# A nanobody against a lipocalin-like protein from Rufibacter

The surface this nanobody covers is a stretch of beta strands, with adjoining loops and helix, on a lipocalin-like domain-containing protein from Rufibacter. Acidic side chains lie there beside serines and nonpolar residues.

Target sequence: MLKKSYLLTILAAFVLVFTSCDKDKDKDGEVTPRIDVSQLEKNEWKVTGHIVTATGQEDYDAIEEDYGGDIFASFDGEGEYYLTTESNGSSEFDGSYDVKDEKITWDFPLSIMGQLKGEEESTYTIDKLDKNTFKIVSTATINKVKVTETITFSAE

Starting nanobody: QVQLVESGGGLVQAGGSLRLSCAASGFTVSTAAMAWYRQAPGKEREWVAAISRRGGRTRYADSVKGRFTISRDNAKNTVYLQMNSLKPEDTAVYYCNVLYPAGPYRLVEYWGQGTQVTVSA

Numbering is sequential along each chain, not by antibody convention. At the start, arginines in the binder's second complementarity-determining loop (CDR2) pair with target Glu80, Glu92 and Asp107. CDR3 rests on target Ile71, Leu83 and Phe93, while binder Tyr37, Asn97 and Glu109 hydrogen-bond to target Ser91.

All structures and outcomes here are computed, not measured, with each effect judged at the predicted interface. Every variant is made from the running best, initially the starting nanobody, and compared with it.

(1) Provided the mutations alanine 33 to asparagine, arginine 57 to tyrosine and proline 104 to lysine are present, the binder's hold is predicted to loosen greatly. Binder Arg57 had lain against target Tyr82 and paired with Glu92, whereas Ala33 and Pro104 made little contact. The variant cannot be placed reliably on the target. Losing the salt bridge may contribute, but no mutation is isolated.

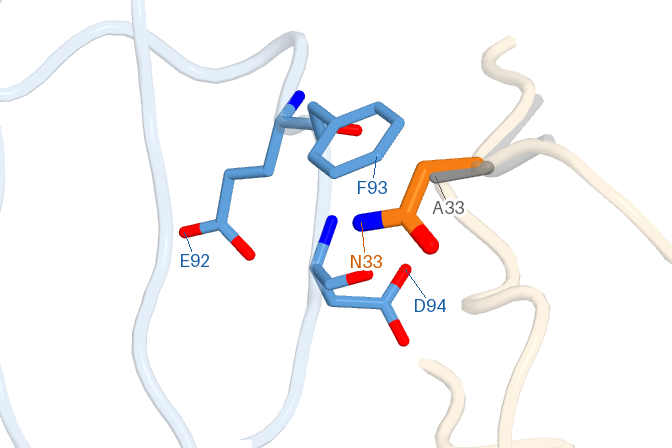
Alanine 33 to asparagine, overlaid on the earlier pose near target Glu92, Phe93 and Asp94, with the old side chain gray, the new orange and target residues blue. The close-ups each come from a single predicted structure, whose polar contacts are dashed; the text follows the consensus of the predictions, so the two can differ.

(2) Where alanine 102 to serine, proline 104 to aspartate and glutamate 109 to leucine are introduced, predicted affinity falls steeply. Of these CDR3 residues, only Glu109 had a steady partner, target Ser91. No dependable complex emerges. Leucine cannot keep that hydrogen bond and aspartate may suit an acidic target poorly, though these effects cannot be separated.

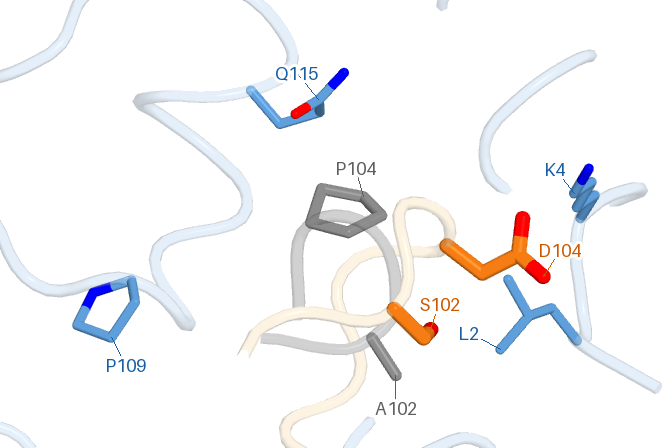
Proline 104 to aspartate and alanine 102 to serine, overlaid on the earlier pose near target Pro109 and Gln115.

(3) The expected effect on affinity of serine 52 to threonine is strongly detrimental. This CDR2 serine only grazes target Asp94, and the variant's placement is uncertain, so contacts do not explain the loss. A side chain that branches next to the backbone may fit the loop badly.

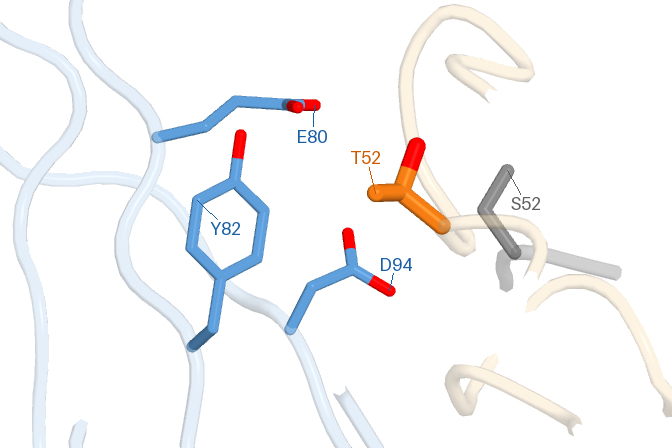
Serine 52 to threonine, with target Glu80, Tyr82 and Asp94.

(4) With arginine 54 to asparagine, the modelled hold weakens sharply. The CDR2 arginine had formed a salt bridge with target Glu80, and no convincing binding arrangement is found without it. Asparagine is short and neutral, so it plausibly offers less attraction to this acidic surface.

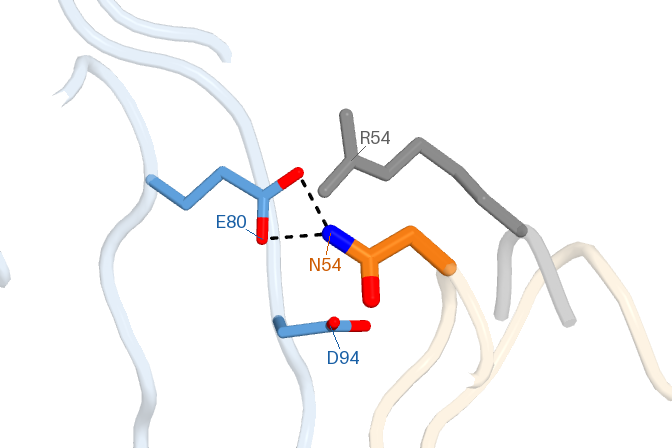
Arginine 54 to asparagine, with target Glu80 and Asp94.

(5) Where alanine 33 is changed to lysine, computed affinity drops. The CDR1 alanine only brushed target Glu92 and Asp94; lysine lies against both and forms a salt bridge with Glu92. Elsewhere, binder Trp47 leaves target Ser90, binder Arg57 trades target Tyr82 for Glu80, and binder Tyr37 rearranges its hydrogen bonds. The disturbance apparently outweighs the new charge pairing.

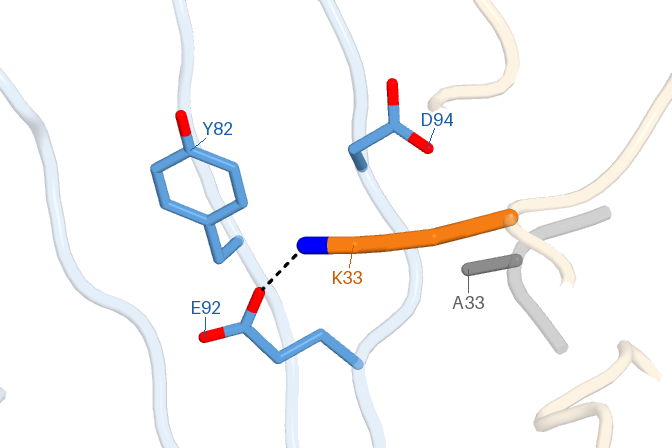
Alanine 33 to lysine, with target Tyr82, Glu92 and Asp94.

(6) Essentially no effect on affinity is expected from arginine 54 to lysine. The salt bridge to target Glu80 gives way to hydrogen bonds with target Ser96 and, through the binder's backbone, Asp94. Set beside the asparagine variant, this suggests that positive charge matters more here than a particular partner. The starting nanobody remains the running best.

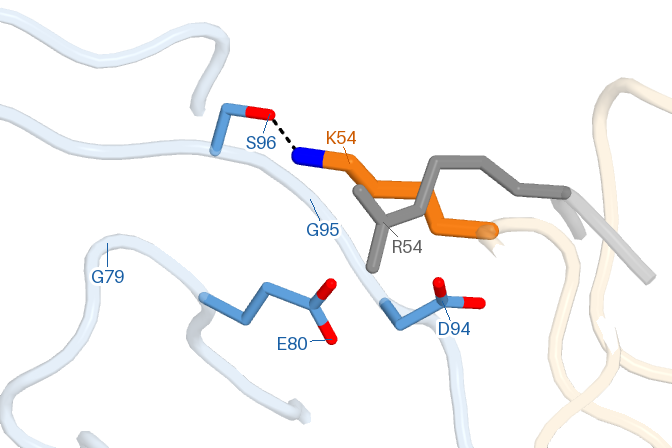
Arginine 54 to lysine, with target Glu80, Asp94 and Ser96.

(7) Provided tyrosine 105 to aspartate is present, the predicted hold loosens greatly. The CDR3 tyrosine had rested against target Leu7 and Asp66. Aspartate touches target Ala62, Asp66, Tyr67 and Ile112, but brings its negative charge close to that of Asp66. Repulsion probably overrides the broader contact.

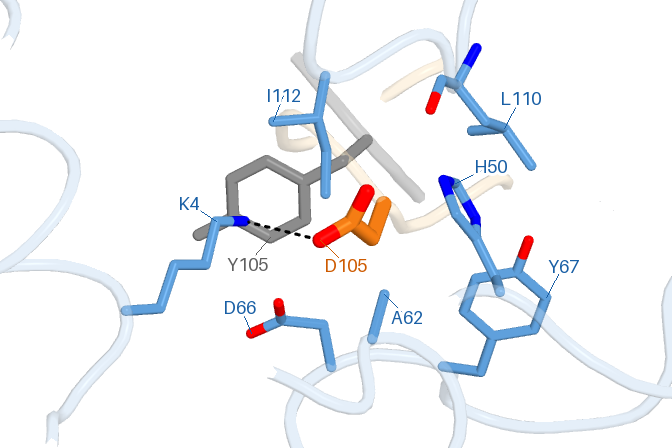
Tyrosine 105 to aspartate, with target Ala62, Asp66, Tyr67 and Ile112.

(8) Where leucine 99 is mutated to phenylalanine, modelled affinity plunges. This CDR3 leucine fits against target Thr85, Ser91 and Glu92, and the variant yields no trustworthy pose. A rigid aromatic ring may be too bulky for the space.

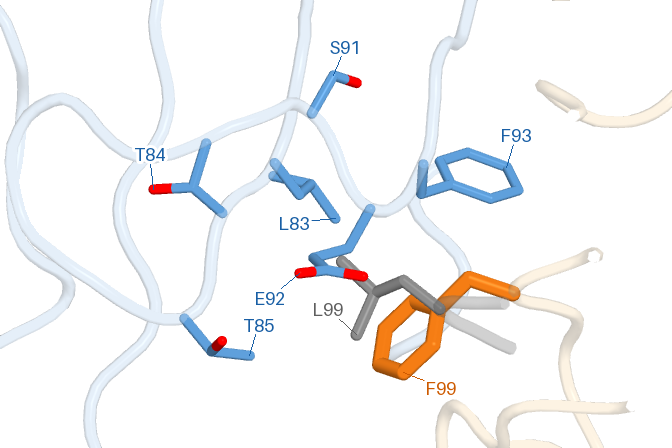
Leucine 99 to phenylalanine, with target Thr85, Ser91 and Glu92.

(9) The predicted effect of alanine 33 to serine, arginine 54 to proline and proline 101 to methionine is severely detrimental. Binder Arg54 had paired with target Glu80, and binder Pro101 had covered target Phe93 and Pro109; Ala33 made only glancing contact. The new interface is unresolved. Lost charge and altered loop shapes are both possible causes.

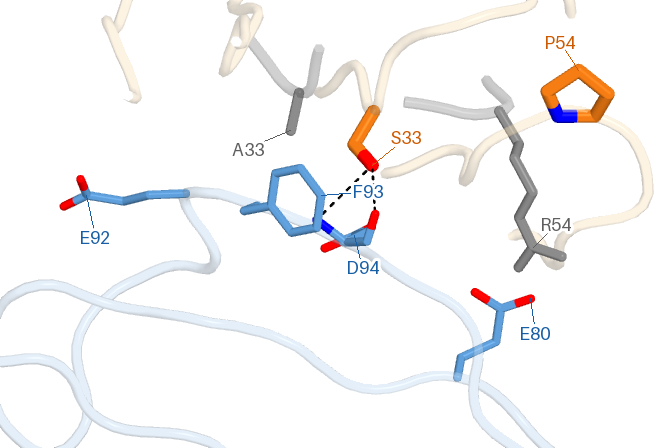
Alanine 33 to serine and arginine 54 to proline, with target Glu80, Glu92 and Asp94.

(10) With arginine 59 to tyrosine, the binder's hold is expected to slacken drastically. The CDR2 arginine had formed a salt bridge with target Glu92 and a hydrogen bond to the backbone of Ser90. The variant has no reliable placement, perhaps because neutral tyrosine cannot replace that charge pair.

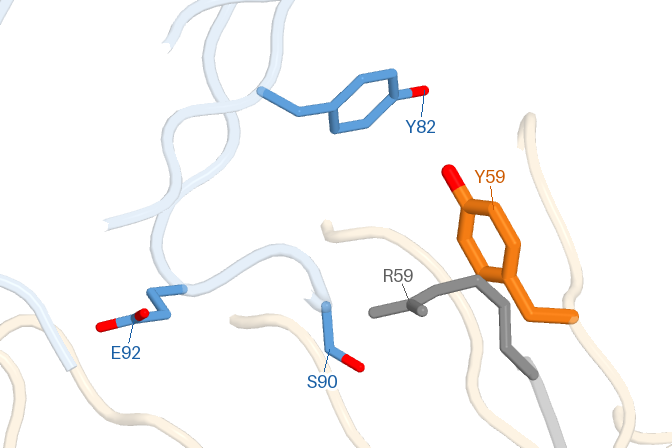
Arginine 59 to tyrosine, with target Tyr82, Ser90 and Glu92.

(11) Where leucine 99 is changed to tyrosine, predicted affinity falls sharply. No credible arrangement replaces the leucine's fit against target Thr85, Ser91 and Glu92. Rings with and without a hydroxyl fare alike, which points to size or shape as the difficulty.

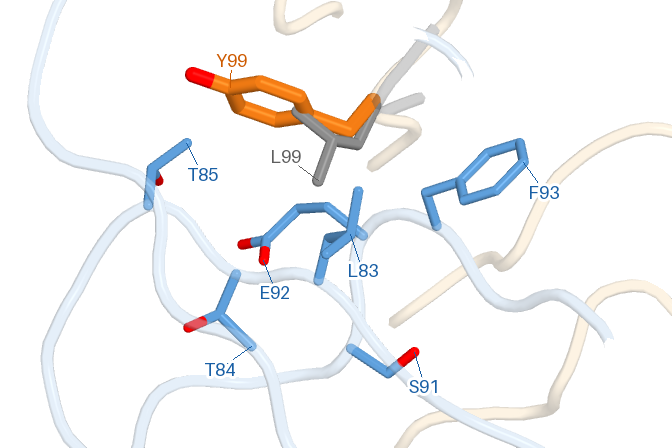
Leucine 99 to tyrosine, with target Thr85, Ser91 and Glu92.

(12) The computed effect of arginine 53 to tyrosine, alanine 102 to glutamine and tyrosine 105 to histidine is strongly detrimental. Binder Arg53 had touched target Phe93, hydrogen-bonded with Asp94 and formed a salt bridge with Asp107. Its removal is a plausible cause, but the variant's contacts are uncertain and the CDR3 mutations may share responsibility.

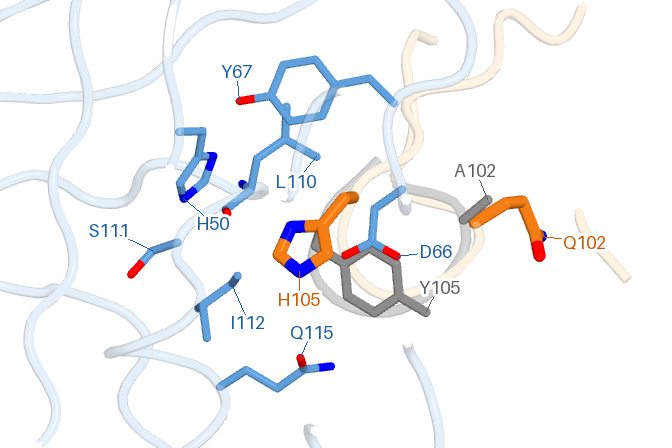
Tyrosine 105 to histidine and alanine 102 to glutamine, with target Asp66, Tyr67 and Ile112.

(13) Provided glycine 55 to arginine is present, the predicted hold tightens. The CDR2 glycine had no lasting contact, whereas arginine reaches target Glu80 and forms a salt bridge. Binder Arg54 also gains contacts with target Asp94 and Ser96, and binder Tyr105 with target His50. The added charge seems to complement the surface without displacing its neighbors. This variant becomes the running best.

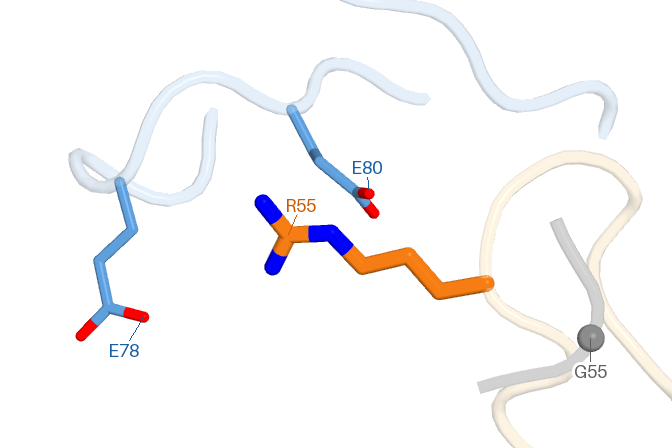
Glycine 55 to arginine, with the earlier binder overlaid on the new pose near target Glu78 and Glu80.

(14) Where tyrosine 105 is mutated to methionine, computed affinity declines. In the running best, the tyrosine contacts target His50, Tyr60, Ala62, Asp66, Tyr67 and Ile112 and shares a backbone hydrogen bond with Leu110. Methionine touches Asp66, Tyr67, Leu110 and Ile112 but lacks that bond, and binder Leu107 leaves target Phe93. These losses may outweigh gains such as a hydrogen bond from the backbone of binder Pro104 to target Gln115. The variant is set aside.

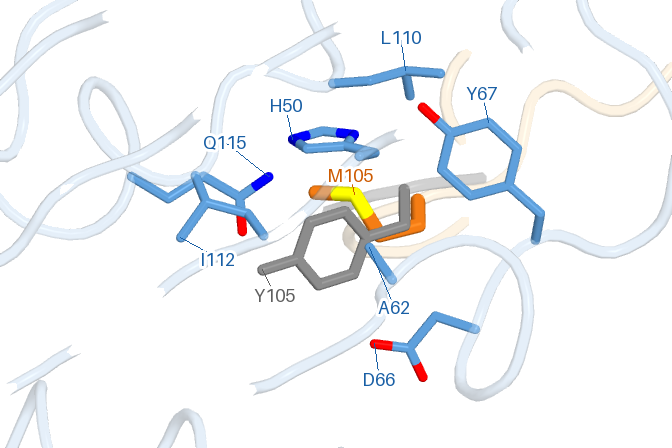
Tyrosine 105 to methionine, with target His50, Asp66, Tyr67 and Leu110.

(15) The expected effect of threonine 31 to serine, serine 52 to arginine and arginine 54 to lysine is beneficial. Where binder Ser52 only skimmed target Asp94, arginine lies against it, hydrogen-bonds to Tyr82 and pairs with Glu92. Binder position 54 switches its salt bridge from target Glu80 to Asp107, while position 31 in CDR1 stays marginal. Binder Arg59 loses its hydrogen bond to target Ser90. Better charge matching may explain the gain, though no single mutation can be credited. All three are carried forward.

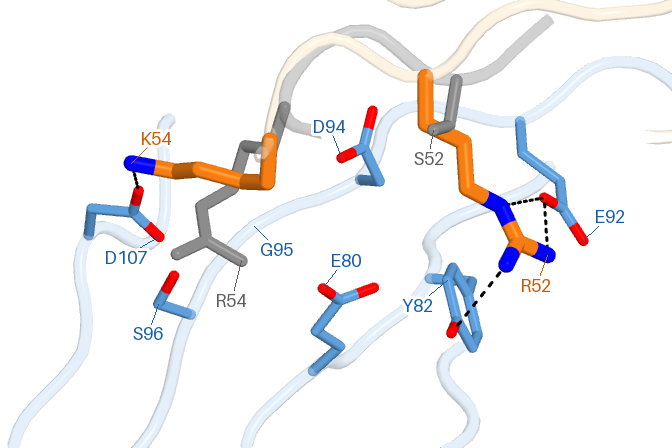
Arginine 54 to lysine and serine 52 to arginine, with target Tyr82, Glu92, Asp94 and Asp107.

(16) With asparagine 97 to glycine, the modelled hold loosens greatly. The asparagine, at the base of CDR3, had hydrogen-bonded to target Ser91, and the variant cannot be positioned with confidence. Glycine removes the side chain and may also leave the loop too flexible.

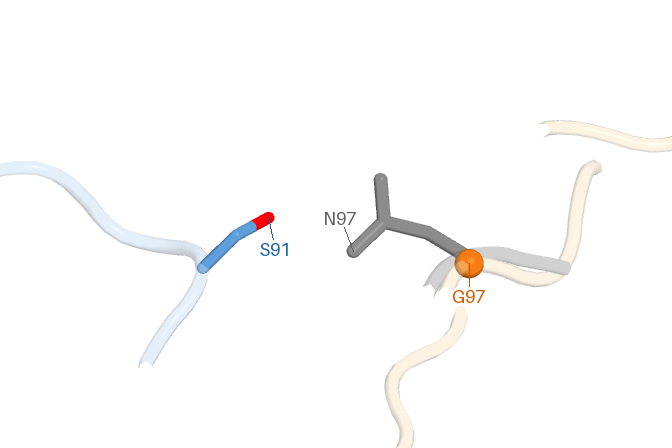
Asparagine 97 to glycine, overlaid on the earlier pose beside target Ser91.

(17) Where arginine 59 to lysine, proline 104 to asparagine and leucine 107 to tyrosine are combined, predicted affinity drops steeply. Binder Arg59 had paired with target Glu92, binder Pro104 was peripheral, and binder Leu107 had nestled against target Ile71, Leu83 and Phe93. No dependable complex results. Lysine's shorter reach or tyrosine's bulk could be responsible, but neither is tested alone.

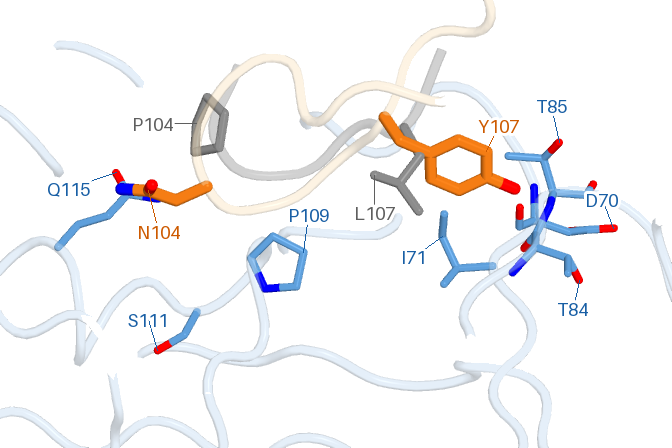
Leucine 107 to tyrosine and proline 104 to asparagine, overlaid on the earlier pose near target Ile71, Pro109 and Gln115.

(18) The predicted effect of tyrosine 105 to methionine, now made in variant 15, is beneficial. Methionine keeps the tyrosine's contacts with target His50, Ala62, Asp66, Tyr67 and Ile112 and exchanges Tyr60 for Leu110. The backbone of binder Pro104 again bonds to target Gln115. Unlike in variant 14, His50 and Ala62 stay engaged, so the flexible chain may be better seated, although the contacts do not show how the intervening mutations allow this. The mutation is kept.

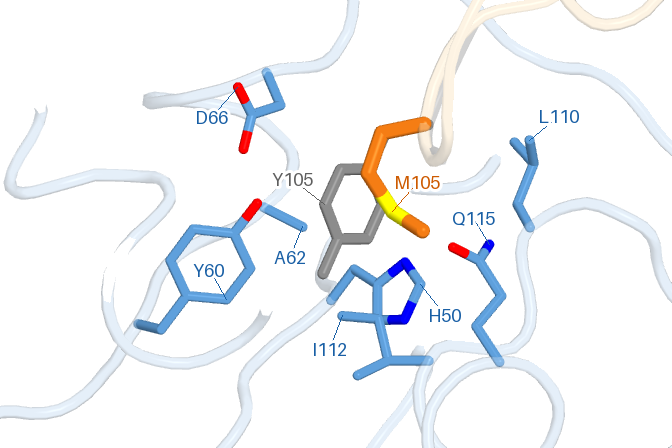
Tyrosine 105 to methionine, with target His50, Tyr60, Ala62, Leu110 and Gln115.

Variant 18 is the best design overall, with a confidently modelled interface and a predicted affinity far better than the starting nanobody's. It carries threonine 31 to serine, serine 52 to arginine, arginine 54 to lysine, glycine 55 to arginine and tyrosine 105 to methionine.

Final nanobody: QVQLVESGGGLVQAGGSLRLSCAASGFTVSSAAMAWYRQAPGKEREWVAAIRRKRGRTRYADSVKGRFTISRDNAKNTVYLQMNSLKPEDTAVYYCNVLYPAGPMRLVEYWGQGTQVTVSA

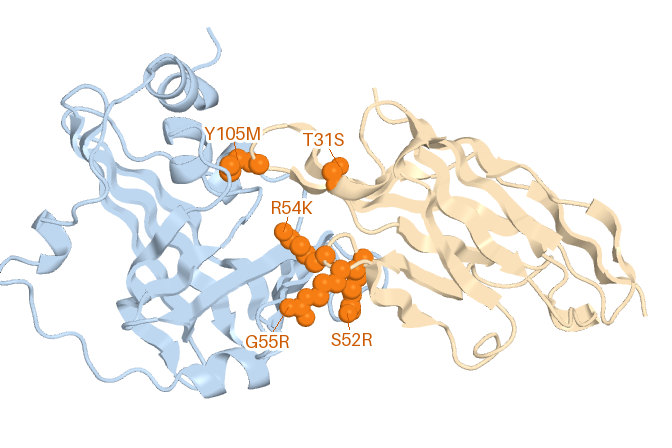
The whole final complex, with the target pale blue, the binder pale orange and side chains that differ from the start as orange spheres.

Against this target, the predictions favor a CDR2 rich in long, positively charged side chains. Binder Arg52 and Arg59 meet target Glu92, binder Arg53 and Lys54 meet target Asp107, and binder Arg55 and Arg57 meet target Glu80. Position 54 accepts either arginine or lysine. Placement still matters, since lysine at binder position 33 gains a salt bridge yet lowers predicted affinity.

In CDR3, the favored design uses nonpolar, nonaromatic side chains: Leu99 beside target Thr85, Leu107 on target Ile71 and Leu83, and Met105 near target Tyr67 and Ile112. That methionine is preferred to tyrosine only once the mutations of variant 15 are present. Binder Tyr37, Asn97 and Glu109 supply polar partners for target Ser91, and framework Trp47 covers target Ser90.

The predictions disfavor neutral replacements for the CDR2 arginines, threonine at binder position 52, glycine at 97, aromatic rings at 99, and a negative charge at 105 beside target Asp66.